Q: The target is ribonuclease VapC from Microbacterium: MIYLDTSAAAKALIDEDGSDPVRRLFADGTAFISSKLLAVELHAVADRRMISADAAQELLDRVALVALNDGILDEAVSMHSGLRTLDALHLATAVRLKDVVTGILTFDTELADAAARQDIRAVVA

The starting design is a 76-residue minibinder: GRAELVELLQDIAMAILTNLARHFFGDRRLVVEPGNLDEVLAILQRRADETLTDKRKRQFYRYYNIAAAAVEEINQ

Computed backbone of the complex, before any changes:
């Protein structure tokens, strides 16, 4: 499965540069996995952009969302990634899911670089 | 140890099966819990085989097979 962060999910929700390739991956039936944090973040994006909650939820229904737990929180602290808090939680989630994650789709270069240091390759959309 | 591995596999299976119910069948009322994983696997497999086109069935089974493997490992 491909780990999906908020920057990439927002591309599928909003029509901007990079949106078409992300939407094509969804249309091709790419198996996406992420944290339940994505649900909170993508609804916040929709609110700020005046996009319907239904559109955000329709996108979220296409992504397997893993619950945040103490193991993920402990991993995020111990990794010392230097990332912002939410990005550190996404990285820790992706690392715990390494056995099912074959890559990460993100437009955040700091997250992509940190994932590469954990042997999680960036997917080119 | 084993308890932490089972918890991880349960979380993966619940995430995937919830996604399959919502995405392929529009079913937001199906509750997926650690105690019903085998039942949900059987329900969703039957719905997929009976209602989905060949193209959508291939997309469904990309997810389903990962969840089924996780549940099989839990049950060993």

Where do they meet?

A: The binder's first and third helices cover the target's strand from Ala64 to Val66 and its surroundings, including Met1, Asp28 to Ala31, Asp61, Arg62 and Leu97. All structures and binding changes here are computed, not measured.

Q: I'm tempted to drop the variant with isoleucine in place of the binder's Arg62. Would I miss a better binder?

A: No, predicted binding is about the same. This third-helix arginine hydrogen-bonds to the target's backbone at Asp28 and Gly29, whereas isoleucine only grazes Ala31. A new contact between binder Arg28 and target Gln57 may compensate. The start remains the working design.

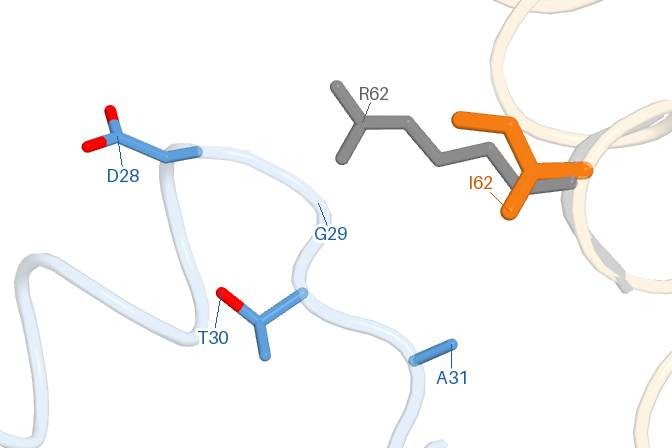
Isoleucine (orange) in place of binder Arg62 (gray), with target Asp28 to Ala31 in blue. In every panel, a dashed line is a polar contact in that particular model; some don't hold up in repeat predictions, and the text doesn't count them.

Q: Are histidines in place of Asn19 and Gln59, plus valine in place of Ile66, expected to increase affinity?

A: Yes, a large increase is expected. In the first helix, His19 keeps the hydrogen bond to target Asp61's backbone and adds packing against target Arg62. In the third, His59 gains a bond to target Asp28's backbone, and Val66 reaches target Val100 as well as Met1. This variant cannot apportion the credit, and all three swaps carry forward.

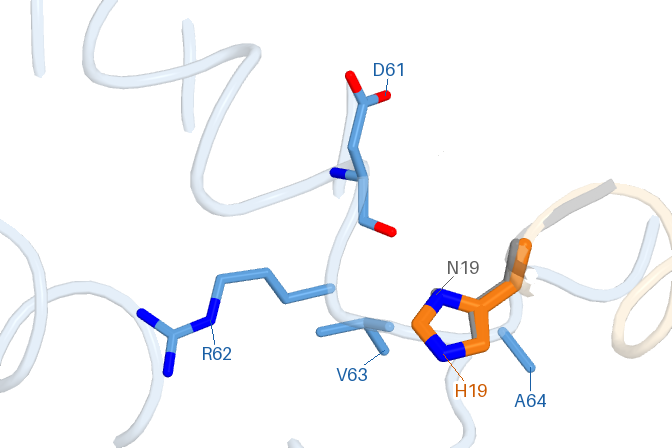
Histidine in place of Asn19, with target Asp61 to Ala64.

Q: Is proline in place of Asp11 likely to make the binder stickier?

A: No, it is predicted to be less sticky. The hydrogen bond to target Asn69 disappears, and binder Ala15 loses contact with target Leu65. Proline may also distort the first helix.

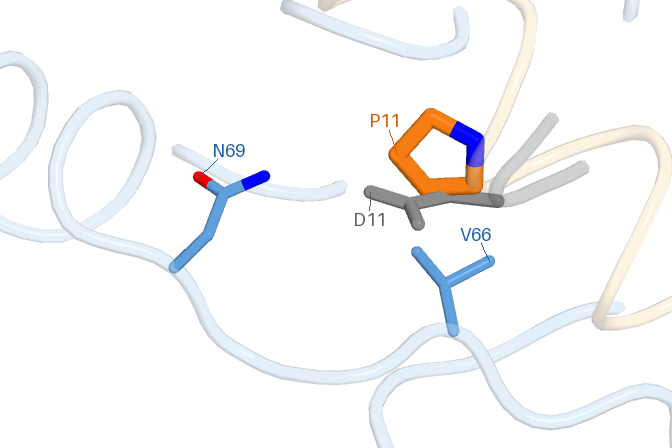
Proline in place of Asp11, with target Val66 and Asn69.

Q: Is phenylalanine in place of His19 bad news for binding?

A: Yes, very bad news in the predictions. Phenylalanine still packs, but its ring cannot hydrogen-bond to target Asp61's backbone. Binder Tyr63 also loses its bonds to the target's backbone. Position 19 apparently needs a polar group.

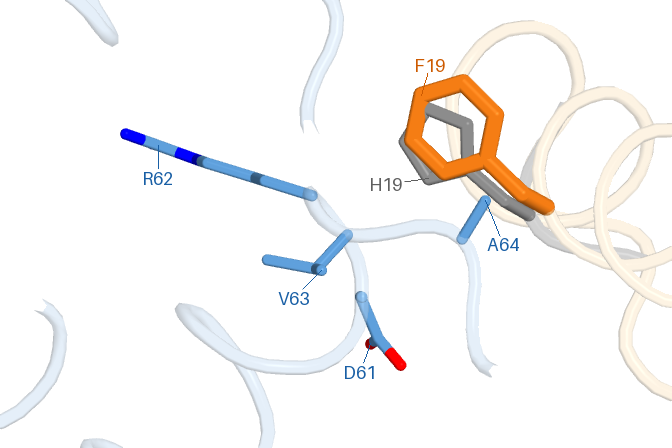
Phenylalanine in place of His19, with target Asp61 to Ala64.

Q: Would skipping glycine in place of Ala15 mean missing a better binder?

A: No, modelled binding hardly changes, so alanine stays. Packing on target Leu65 and Val66 fades with the methyl group, perhaps offset by binder Tyr63 settling against target Ala64.

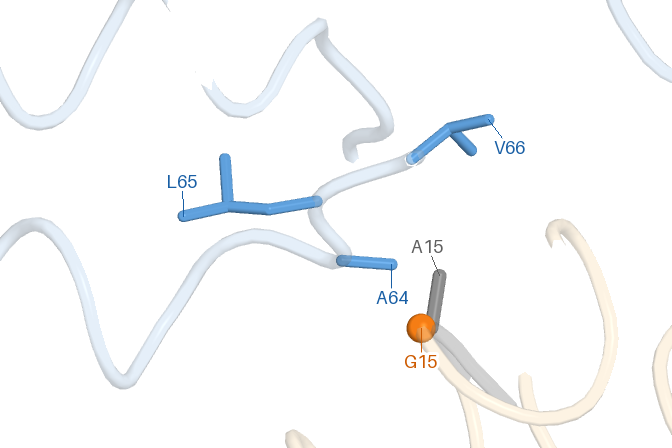
Glycine in place of Ala15, with target Ala64 to Val66.

Q: Is glutamate in place of His23 expected to raise affinity?

A: No, a decrease is expected. This first-helix position still rests against target Arg62 and even gains a salt bridge to it, so the contacts don't explain the decline.

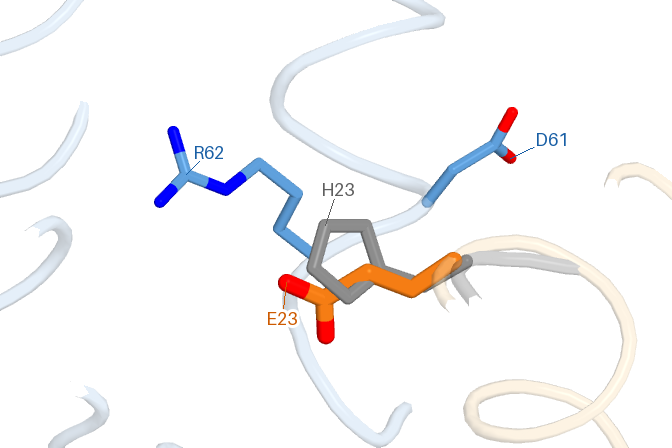
Glutamate in place of His23, with target Asp61 and Arg62.

Q: Is the binder likely to be stickier with aspartate in place of Leu8, valine in place of Ile16 and tyrosine in place of Arg22?

A: No, it is predicted to be far less sticky. Along the first helix, Asp8 gains a salt bridge to target Arg96 and Val16 still meets target Met1, but Tyr22 loses arginine's light touch on target Asp61. Binder His59 also loses its backbone bond to the target. No single swap can be blamed.

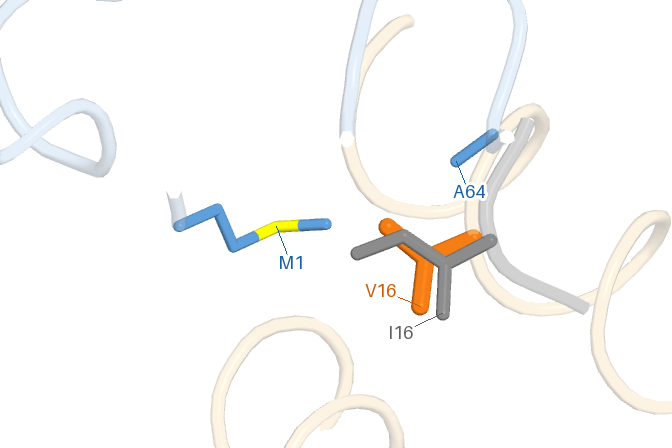
Valine in place of Ile16, with target Met1 and Ala64.

Q: Is it bad news to put tyrosine in place of Lys55, threonine in place of His59 and isoleucine in place of Tyr63?

A: Yes, predicted binding is far worse. These third-helix swaps remove side chains that bond to the target's backbone at Asp28, Phe32 and Arg62. The variant cannot be placed reliably on the target, so its new contacts are unknown.

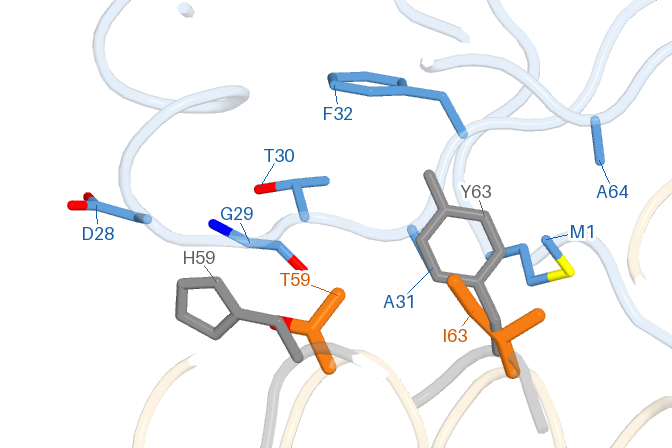
Isoleucine in place of Tyr63 and threonine in place of His59, laid onto the working design's pose, with target Met1, Asp28 to Phe32 and Ala64.

Q: I'm inclined to drop the variant with serine in place of His23, tyrosine in place of His59 and asparagine in place of binder Arg62. Would I be missing anything?

A: No, drop it; computed binding falls sharply. Ser23 only brushes target Arg62, where histidine packs, and Asn62 bonds to target Gly29 but no longer Asp28. Tyr59 keeps histidine's contacts, which casts suspicion on the shortened side chains, though neither is isolated.

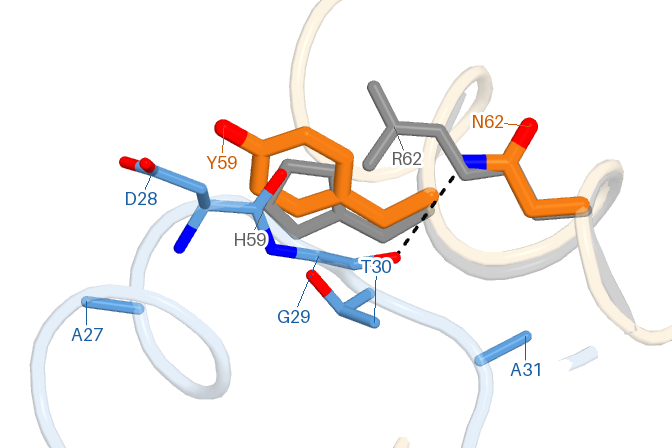
Tyrosine in place of His59 and asparagine in place of binder Arg62, with target Ala27 to Ala31.

Q: Should asparagine in place of His59 increase affinity?

A: No, a decrease is expected. Histidine lies against target Asp28 and Gly29 and bonds to the backbone there. Asparagine scarcely reaches either, so polarity alone seems insufficient.

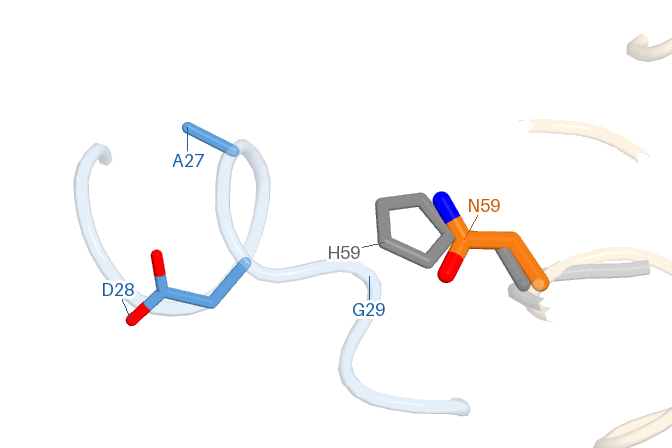
Asparagine in place of His59, with target Ala27 to Gly29.

Q: Does valine in place of Ala15 make for a stickier binder?

A: No, the prediction is a less sticky one. Valine still sits on the target's strand, but binder Asp11 and His19 lose their hydrogen bonds to target Asn69 and Asp61. Its branched bulk may nudge the helix away.

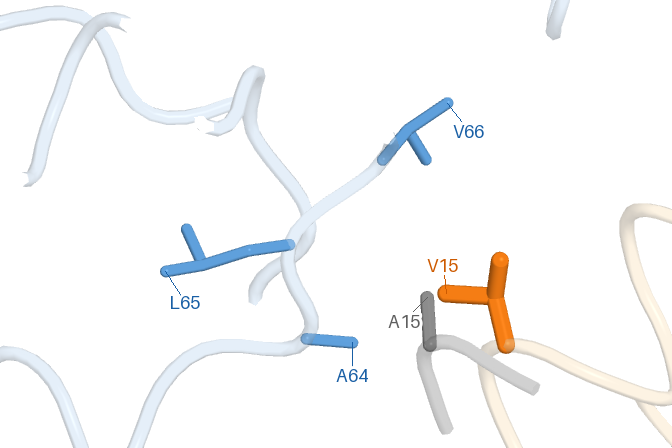
Valine in place of Ala15, with target Ala64 to Val66.

Q: Is arginine in place of Leu5 bad news?

A: No, it's good news for predicted binding. Leucine, early in the first helix, makes no lasting target contact, while the long, positive arginine forms a salt bridge with target Asp99. Arg5 joins the working design.

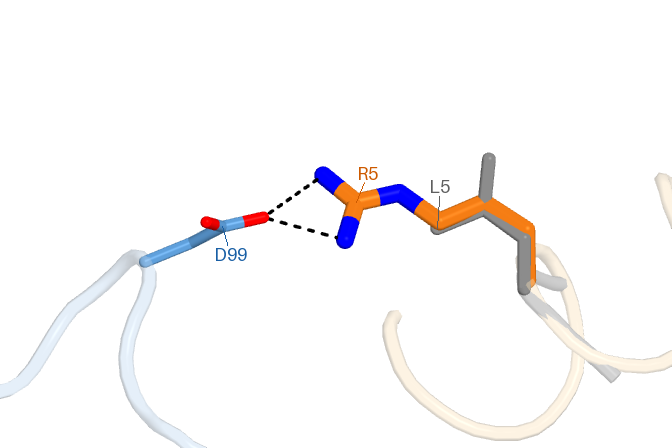
Arginine in place of Leu5, with target Asp99.

Q: Would leaving out glutamate in place of Asp38 cost me a better binder?

A: No, it is predicted to bind about the same. Neither acid engages the target from this second-helix position, and aspartate stays.

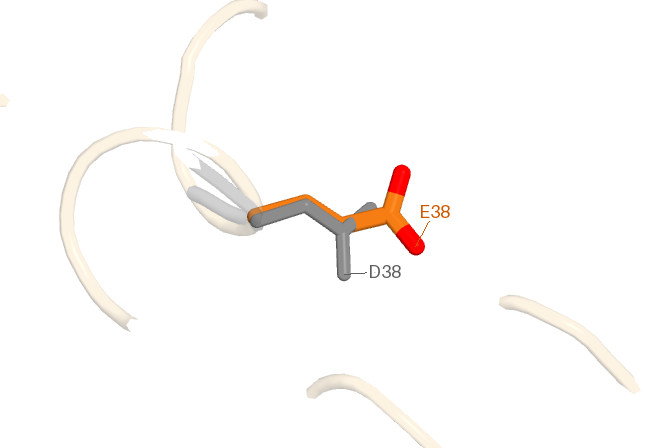
Glutamate in place of Asp38, with no target residue near enough to draw.

Q: Is threonine in place of Glu33 expected to increase affinity?

A: No, essentially no change is expected. This binder loop position has no stable target contact either way, so glutamate remains.

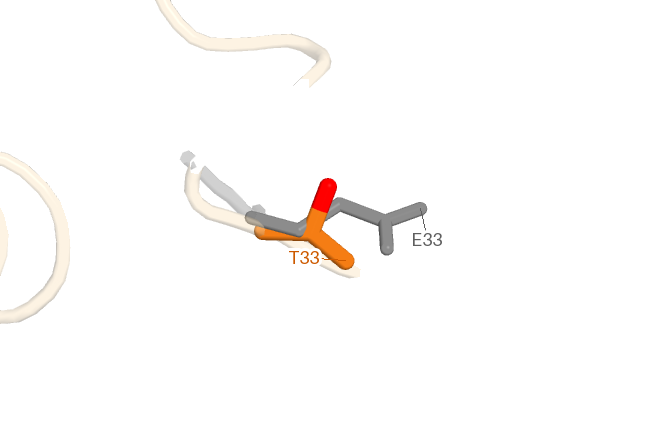
Threonine in place of Glu33, with no target residue near enough to draw.

Q: Is proline in place of Tyr63 likely to make the binder stickier?

A: Yes, it is predicted to be stickier. Proline keeps packing on target Ala31 but gives up tyrosine's contact with target Met1 and its backbone bonds. Elsewhere, binder Arg22 gains a salt bridge to target Asp61. The binder may seat differently, though the local contacts don't explain the gain. Pro63 carries forward.

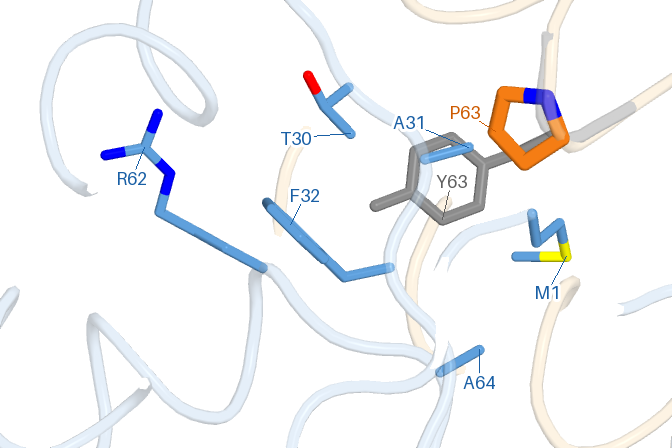
Proline in place of Tyr63, with target Met1, Thr30 to Phe32, Arg62 and Ala64.

Q: Is going back to asparagine in place of His19 bad news?

A: Yes, modelled binding weakens. Asparagine keeps the bond to target Asp61's backbone but loses the packing on target Arg62. Taken with the phenylalanine result, this suggests histidine helps by supplying both a ring and a hydrogen bond.

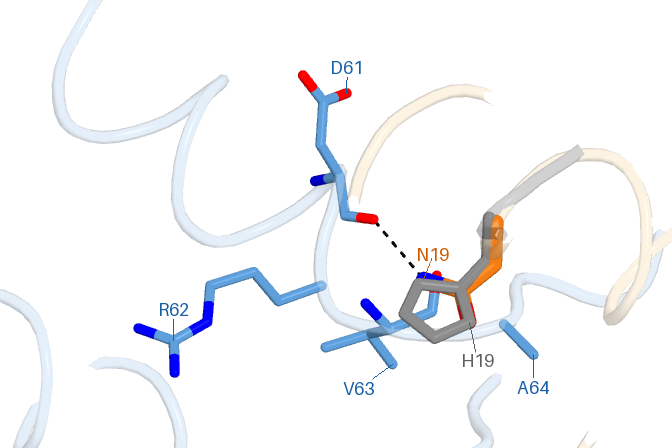
Asparagine in place of His19, with target Asp61 to Ala64.

Q: I'm tempted to drop lysine in place of Arg5. Would I miss an improvement?

A: No, predicted binding is similar. Lysine preserves the salt bridge to target Asp99, suggesting that the positive charge is what matters. The working design keeps arginine.

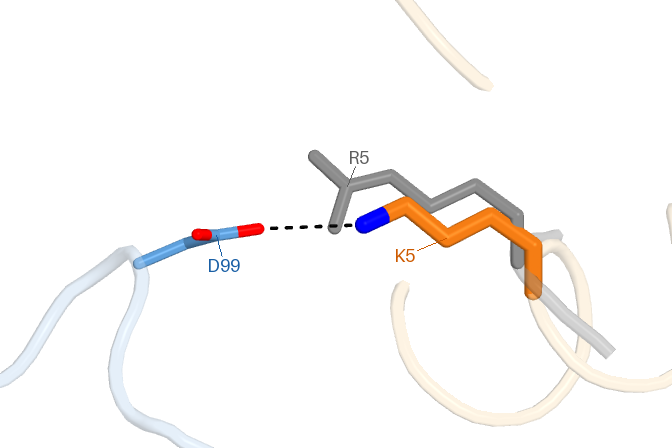
Lysine in place of Arg5, with target Asp99.

Q: Is tryptophan in place of His23 expected to raise affinity?

A: No, little change is expected. Either ring lies against target Arg62, and the larger one adds no new partner, so histidine stays.

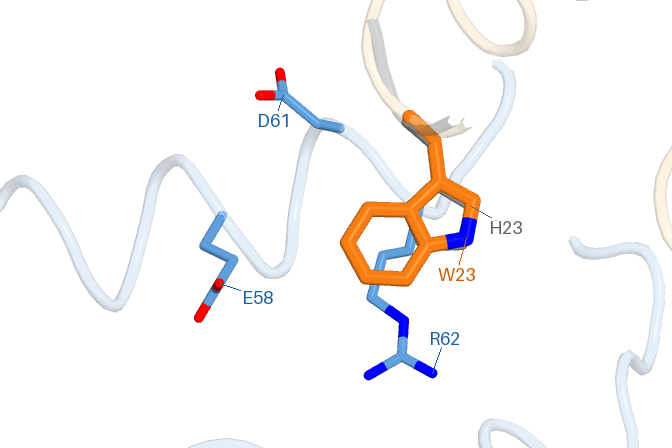
Tryptophan in place of His23, with target Glu58, Asp61 and Arg62.

Q: Is glutamate in place of Arg22 likely to make the binder stickier?

A: No, it is predicted to be much less sticky. The salt bridge with target Asp61 gives way to neighbouring negative charges, which probably repel. Arginine stays.

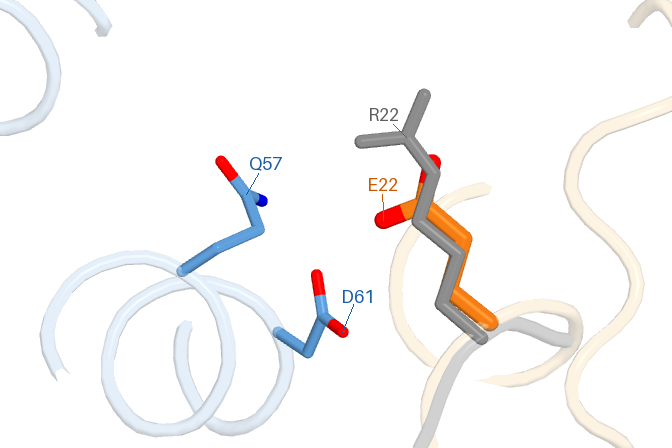
Glutamate in place of Arg22, with target Gln57 and Asp61.

Q: Which design comes out best?

A: The one carrying Arg5, His19, His59, Pro63 and Val66, predicted to bind far better than the start, with a confidently modelled interface: GRAERVELLQDIAMAILTHLARHFFGDRRLVVEPGNLDEVLAILQRRADETLTDKRKRHFYRPYNVAAAAVEEINQ

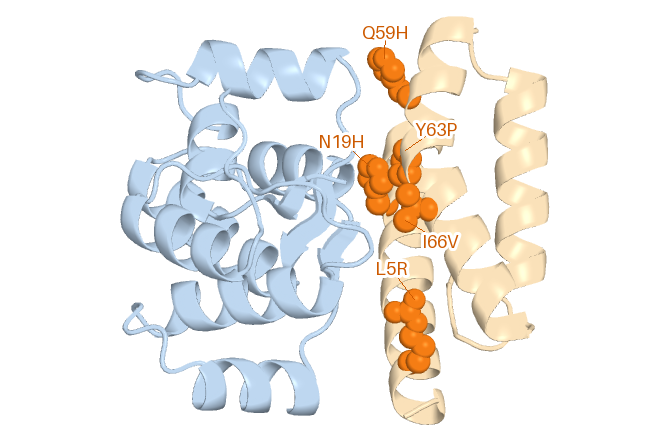
The final complex, with the target pale blue, the binder pale orange and side chains that differ from the start as orange spheres.

Q: So what does this target want from a binder?

A: The predictions favor positive side chains facing its acids: arginine or lysine at binder position 5 for target Asp99, and arginine at 22 for target Asp61. They favor histidines at 19 and 59, which both pack and hydrogen-bond to the target's backbone, and a ring at 23 against target Arg62.

Binder position 15 does best kept small against the strand, with Asp11 nearby bonding to target Asn69. Binder Ile12, Ile16 and Val66 supply nonpolar cover for target Leu97, Val100 and Met1, although none is varied alone. At 63, proline is favored over tyrosine.

The predictions argue against glutamate at 22 or 23, proline at 11, valine at 15, phenylalanine at 19, and asparagine at 19 or 59.